A nanobody against a Capnocytophaga sugar-phosphatase

We begin with a nanobody of 117 residues, modelled in complex with a sugar-phosphatase from Capnocytophaga.

Here is the nanobody: EVQLVESGGGLVQPGGSLTLSCAASGFTFSNYNMAWYRQAPGKKRELVAFILRDGITNYMDSVKGRFTISRDNAKNSVYLQMNSLRAEDTAVYYCAAVFPGTYELSWGQGTLVTVSS

And here is its target: MIKLIVSDMDGTLLNKNHELPKEFMQVFDLLQERKIYFCVASGRQYLSLLYYFEPIKNQIGFISENGAFVQINGKVVYESSIIPYHINQVLALWEKFPQLAIGLCGKEATYLLPTTPYAEEQVNIYHTKVVNIKDFSQIEDTIFQMTLFDPIGAKNHSFPTFSKLSQEGLKVTLSGVNWIDITNEGVNKGIAVNALQKELTISPEQTMVFGDYMNDLEMLRRATYSYAMKNAEPEVKEVASYVTEEDNDNNGVLKTIIEKLKISLVS

Co-folded model of the target and the binder:
């Protein structure tokens, strides 16, 4: 009997336009009636997920920043914060690159240190909420990620320098042409699902998971009912026990839930 | 898919004005942050102005007080009113769309603005 459903957001629950299926709330309400927990998983900040789920934030689970933050029904289950020692290591390297922006990504905002007007503008257009600060001691939030904007292009300019931090227990990712993201090493969606399973006393045999990309592999391994999206990467389909009949643009997640759990959508 | 089509570029004398328009389609326009970029010959593309989905605006320093960005969600359009144009404003101007919280950026084809005596 399924008691926990975890779905990735981009490429899985959300369509290509970053929209929830119109049936989402109807299906969610039916899951609540059956006492089945529903949780979303994403590389995005918690704040970005609240864009979709603010009215139900105390009735749904969140796995944000690829597993660095885990909450279920308003209760924090797991956090992997970047400690001040590592923050200072990143800042020391950042000072060598005067045109780079650096932001500390927290639960409530991205906290932006002083930078050039151009780099500040770039962070503002890409990030959901930006708060300007003078130094990180001003932050009263938990920091899960640091982000760098490199106006020259990260790959051949700043990334080689910052990638050396991988030797210090940090994970350094080239996230876009101009973007570097830095998180704690070892954080993934799989450890997040495991934390939920322990908190809720739910087994892998009671867990259903949906994913589409390489950062979902660990999460898929935590569930007996593991689904790769029709649009998923080949390796994701190899790890999952099932493949959905429909892709993310055709509501593959909810259609699979409805079929597997024999849910009737009453008009 | 995101589609952006700019218009309103042209030749104008220094001190003149132009209004650029960007018609958007293929996405829920009101959920996106919108921006104007420009690229002068031999230079990198640079952000000129942005307007967030909640209406907050910002401008590069060299255009503050001269340029105004606006959006009309009912018409799926973003505009750049350019006043007091200078020779250094000569560039191809690009409309861009960003869904906040992602690093996805979509571009239009650009419209040429030439400021010349």

Every structure and outcome that follows is a computed prediction, untested by experiment. Residues are numbered sequentially along each chain, without an antibody numbering scheme.

Let's see how the nanobody sits. In CDR3, its Tyr103 lies against the target's Tyr126, Ser175, Trp179 and Asp181, and hydrogen-bonds to Thr147 and Asp181. Its Gly101 bonds backbone to backbone with target Tyr126. CDR2 and the framework cover the target helix around Glu121 and Ile125, while CDR1 reaches target Glu19 and Tyr51. We compare each design with the current lead, which at first is this sequence.

Design 1. We start with F50Q/Y59N/T102L. In CDR2, the binder's Phe50 rests on target Glu121, Asn124 and Ile125, and Tyr59 grazes Glu121. In CDR3, Thr102 brushes target His18, Arg44 and Tyr126. The model says these substitutions greatly weaken the interface, and it cannot place the nanobody reliably. Taking an aromatic ring off the helix may be responsible, but we cannot separate the three changes.

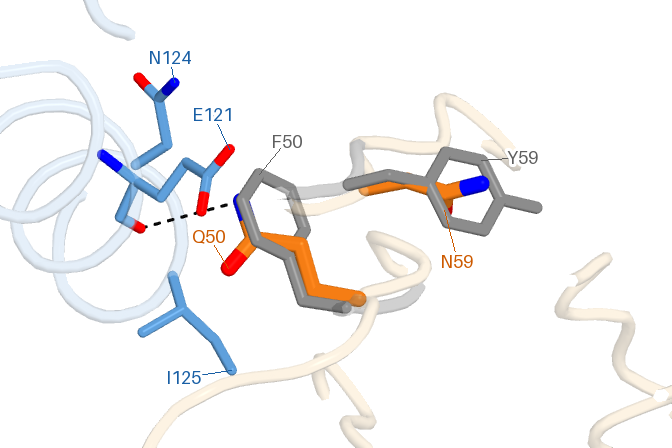
F50Q and Y59N beside target Glu121, Asn124 and Ile125, with old side chains in gray, new ones in orange and target residues in blue. Only one of the repeated predictions is pictured each time, with dashes for its possible hydrogen bonds; the description keeps to bonds found in a majority of the models.

Design 2. Next comes Y32E/A35Y/F99L. In CDR1, Tyr32 lightly touches target Asn17 and His18, and Ala35 just reaches target Ile125. In CDR3, Phe99 sits against target His18, Arg44 and Tyr52. For this variant, the predicted strength of binding shrinks sharply. No trustworthy pose emerges, so the cause stays open. The new charge at 32 and the much bulkier side chain at 35 are both candidates.

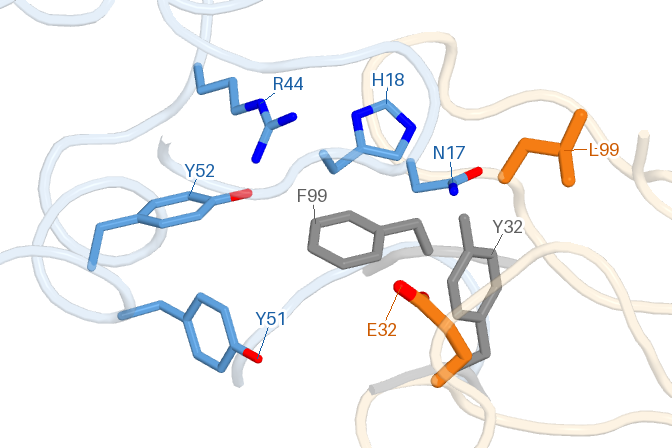
F99L and Y32E, with the variant laid onto the earlier pose, near target Asn17, His18, Arg44, Tyr51 and Tyr52.

Design 3. Now take G101L, at the CDR3 glycine whose backbone bonds to that of target Tyr126. The model's output is severely impaired binding, with no dependable placement. Glycine fits tight spaces and adopts backbone angles that other residues find costly, so leucine probably crowds the target or bends the loop out of shape.

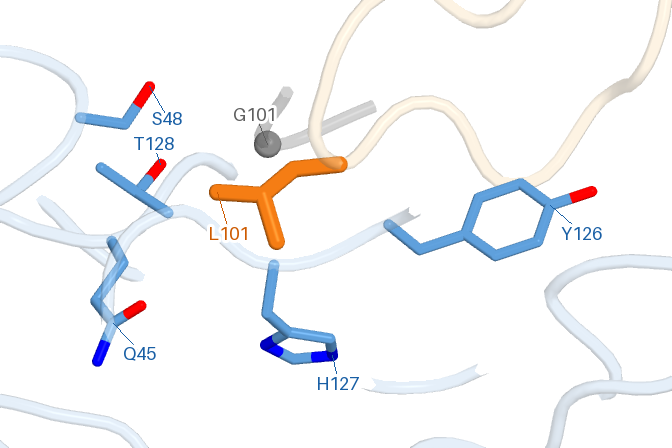
G101L among target Gln45, Ser48, Tyr126, His127 and Thr128.

Design 4. F27T replaces a CDR1 phenylalanine that only skims target Asn17. In its presence, predicted binding appears enhanced, and this becomes the current lead. Thr27 has no steady partner on the target here, and the binder's Tyr103 loses its packing against target Tyr126, so the contacts don't explain the gain. Perhaps a more polar residue suits this loop.

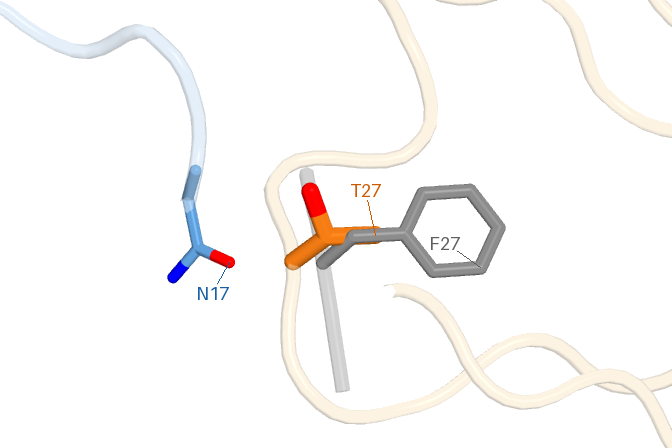
F27T next to target Asn17.

Design 5. With Thr27 carried forward, we look next door at G26A. This CDR1 glycine has no lasting contact with the target. Binding-wise, the variant is predicted to be essentially unchanged, so we keep the current lead. Alanine finds no partner either, although the binder's Tyr103 settles back against target Tyr126. There seems to be room for a methyl group, but little use for it.

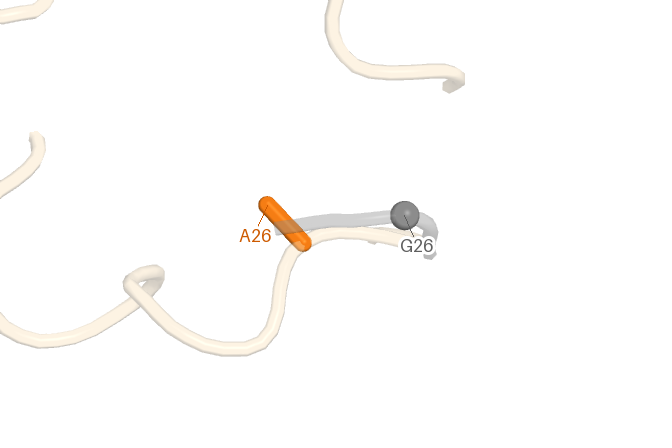
G26A, with the old binder laid onto the new pose and no target residue close enough to draw.

Design 6. T27H returns to position 27, where the binder's threonine holds no steady contact. The sequence containing it is expected to bind about as tightly, and threonine stays. His27 does lie against target Glu19 and hydrogen-bond to it. A polar contact has to replace bonds to water, which may be why this one brings no net benefit.

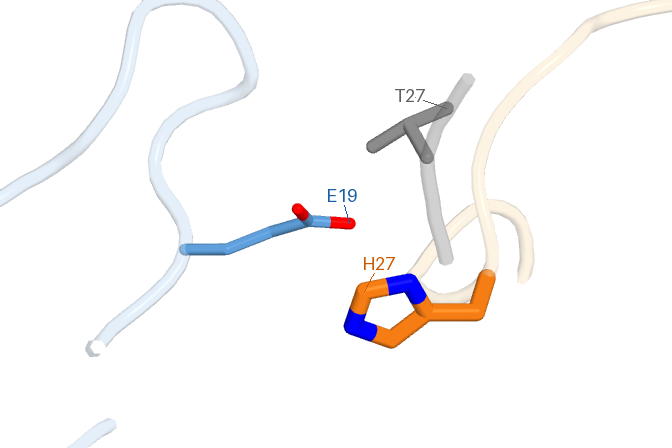
T27H near target Glu19, with the old binder laid onto the new pose.

Design 7. F99R/T102P/Y103F falls entirely within CDR3. In the current lead, Phe99 rests on target His18, Tyr51 and Tyr52, and Thr102 grazes His18, Arg44 and Tyr126. The binder's Tyr103 bonds to target Thr147 and Asp181 while lying against Ser175, Trp179 and Asp181. The model says the interface is much weaker, and leaves the pose uncertain. Phenylalanine lacks tyrosine's hydrogen-bonding hydroxyl, proline restricts the backbone, and arginine brings positive charge near target Arg44. Any of these could contribute.

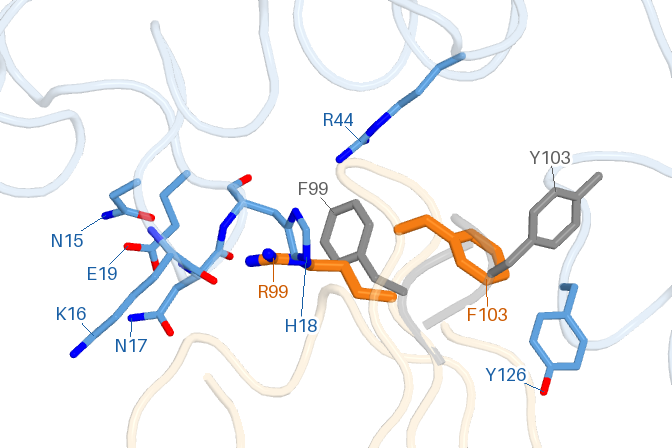
Y103F and F99R, with the variant laid onto the earlier pose, and target residues including His18, Glu19, Arg44 and Tyr126.

Design 8. Y32R/T102F/Y103F combines the same change at Tyr103, the partner of target Thr147 and Asp181, with substitutions at two lightly engaged binder positions, Tyr32 and Thr102, both near target His18. For this variant, the computed strength of binding falls steeply, and the nanobody has no convincing position. The missing hydroxyl is a suspect shared with design 7, though the added charge and bulk could also matter.

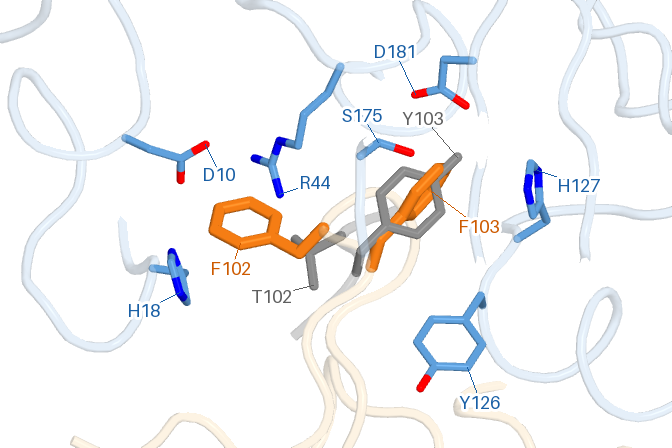
Y103F and T102F with target residues including His18, Arg44, Tyr126, Ser175 and Asp181.

Design 9. T28Y/R53I/Y103S touches all three loops. The binder's Thr28 leans on target Glu19, its Arg53 on target Tyr51, and its Tyr103 on the strands carrying Ser175, Trp179 and Asp181. The model returns heavily impaired binding and no reliable complex. Serine is probably too short to replace either the packing or the hydrogen bonds of tyrosine, but its effect is mixed with those of the other two substitutions.

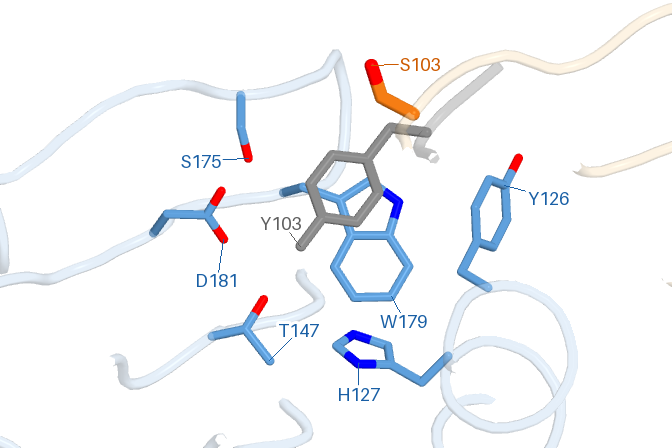
Y103S among target Tyr126, His127, Thr147, Ser175, Trp179 and Asp181.

Design 10. P100E changes a CDR3 proline that makes only glancing contact with target Tyr126 and Thr128. With glutamate there, predicted binding appears greatly diminished, and the model settles on no clear pose. Such light contact hardly accounts for so large a loss. Proline may hold the loop in shape, or a charge may be costly to bury here.

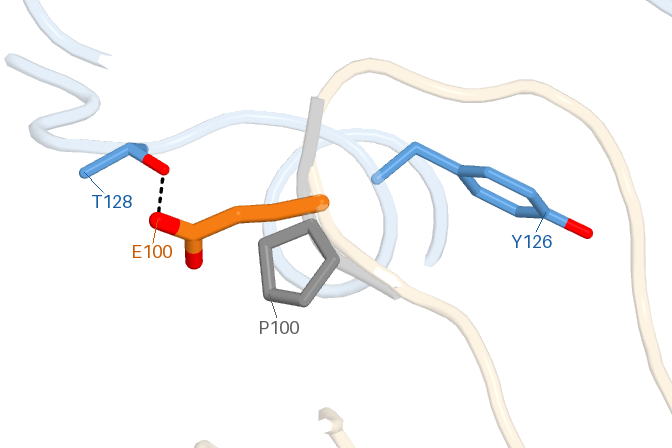
P100E beside target Tyr126 and Thr128.

Design 11. Further along CDR3, L105E replaces a leucine that in the current lead just brushes target Tyr126. Binding-wise, the variant is predicted to be improved, and it becomes the current lead. Glu105 now hydrogen-bonds to target Tyr126. A carboxylate is a good acceptor for a tyrosine hydroxyl, so the gain plausibly comes from trading a marginal hydrophobic contact for a specific polar one.

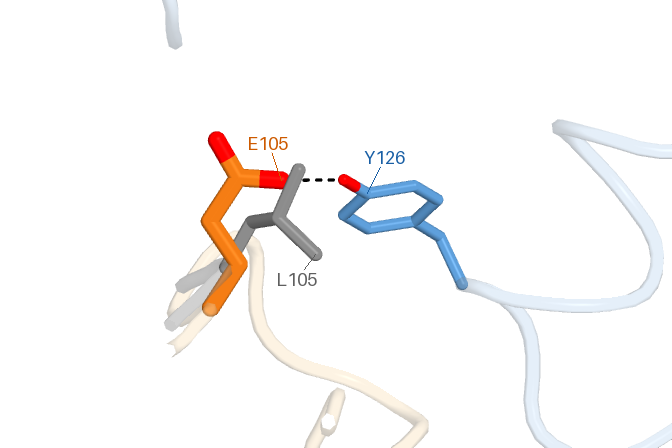
L105E beside target Tyr126.

Design 12. On top of Thr27 and Glu105 comes F50Y/F99L/T102I. At this point the binder's Phe50 rests on target Glu121 and Ile125, its Phe99 on His18, and its Thr102 on Arg44. The sequence containing these substitutions is predicted to bind more tightly and takes over as the current lead. Tyr50 keeps the ring's packing and adds a hydrogen bond to target Asn124. Leu99 still meets target His18, and Ile102 covers both His18 and Arg44. The binder's Pro100 also gains a backbone hydrogen bond to target Ser48 and packing against Tyr51 and Thr128. In exchange, the binder loses the hydrogen bonds from Asn31 to target Tyr51 and from Glu104 to target His18, along with Tyr103's packing on Asp181. The added hydroxyl and a reseated CDR3 may both help, but no single substitution can take the credit.

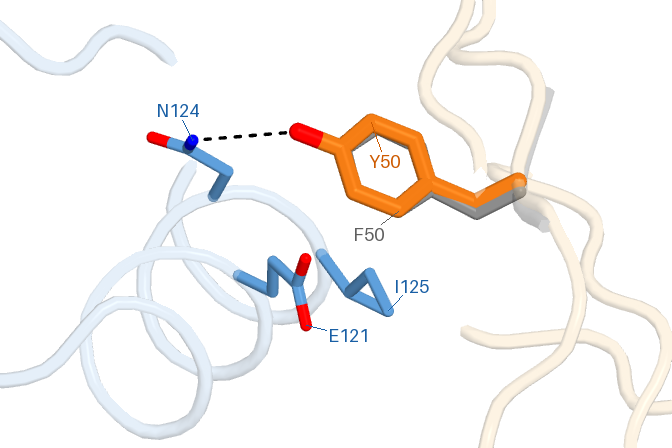
F50Y against target Glu121, Asn124 and Ile125.

Design 13. Now we see R53I alone, at the CDR2 arginine lying against target Tyr51. The model says it weakens the interface, so arginine stays. Isoleucine still touches Tyr51, but the binder's Pro100 no longer does, while its Thr27 and Thr28 gain hydrogen bonds to target Asn17 and Glu19, respectively. Arginine's long, positively charged side chain may suit the aromatic ring better than a short, branched one.

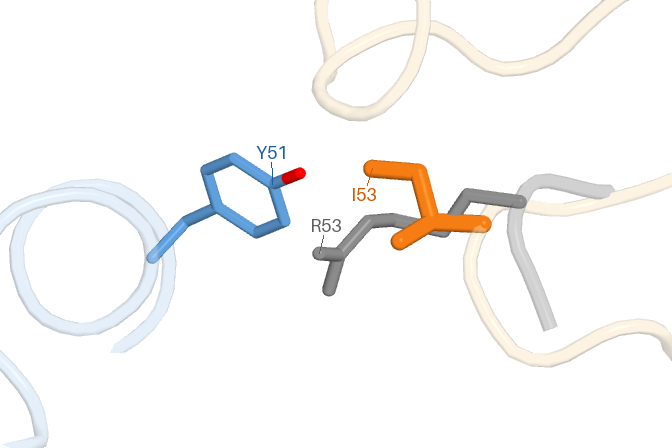
R53I beside target Tyr51.

Design 14. Y32T shortens the CDR1 tyrosine that skims target Asn17 and His18. For this variant, the predicted strength of binding persists at about the same level, and the current lead stands. Thr32 makes no steady contact, and the binder's Arg53 and Pro100 both lose their packing on target Tyr51. The ring at 32 seems dispensable, and lost packing on Tyr51 is probably not the whole explanation for design 13.

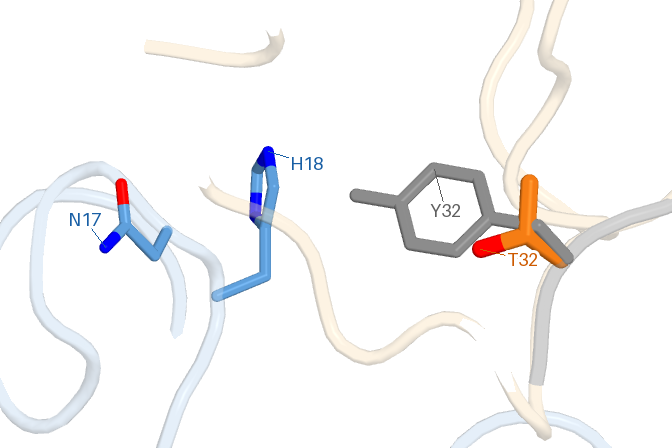
Y32T near target Asn17 and His18.

The best overall is therefore design 12, which carries F27T/F50Y/F99L/T102I/L105E. It is predicted to bind far better than the starting design, and its interface is modelled with confidence.

Here is its sequence: EVQLVESGGGLVQPGGSLTLSCAASGTTFSNYNMAWYRQAPGKKRELVAYILRDGITNYMDSVKGRFTISRDNAKNSVYLQMNSLRAEDTAVYYCAAVLPGIYEESWGQGTLVTVSS

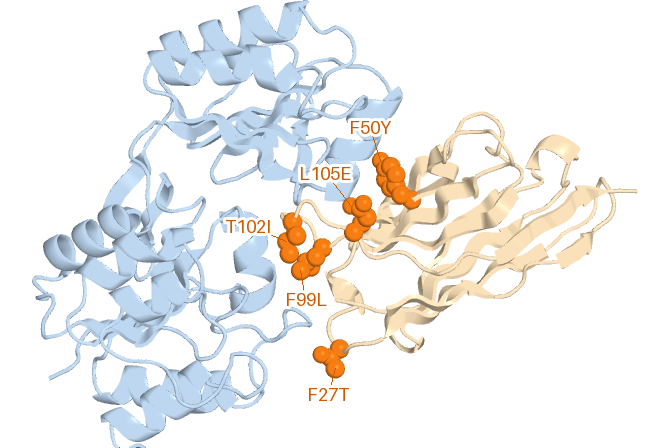
The whole final complex, with the target in pale blue, the binder in pale orange and the side chains that differ from the start as orange spheres.

So what does this target want from a binder? In CDR3, the predictions favor proline at 100 and glycine at 101, whose backbones bond to target Ser48 and Tyr126. They favor keeping tyrosine at 103, which in the final model packs against target Tyr126, Ser175 and Trp179 and bonds to His127, Thr147 and Asp181. Glutamate at 105 offers target Tyr126 a hydrogen-bond acceptor. Hydrophobic residues at 99 and 102, over target His18 and Arg44, are favored as a set with tyrosine at 50 on the helix. Arginine is preferred to isoleucine at 53, and threonine or histidine to phenylalanine at 27, where the final model has Thr27 bonding to target Glu19.

The predictions argue most directly against a bulky residue like leucine at 101 and an acidic one at 100. They also caution against removing the ring at 50 or replacing Tyr103, although those changes appear only in combination with others.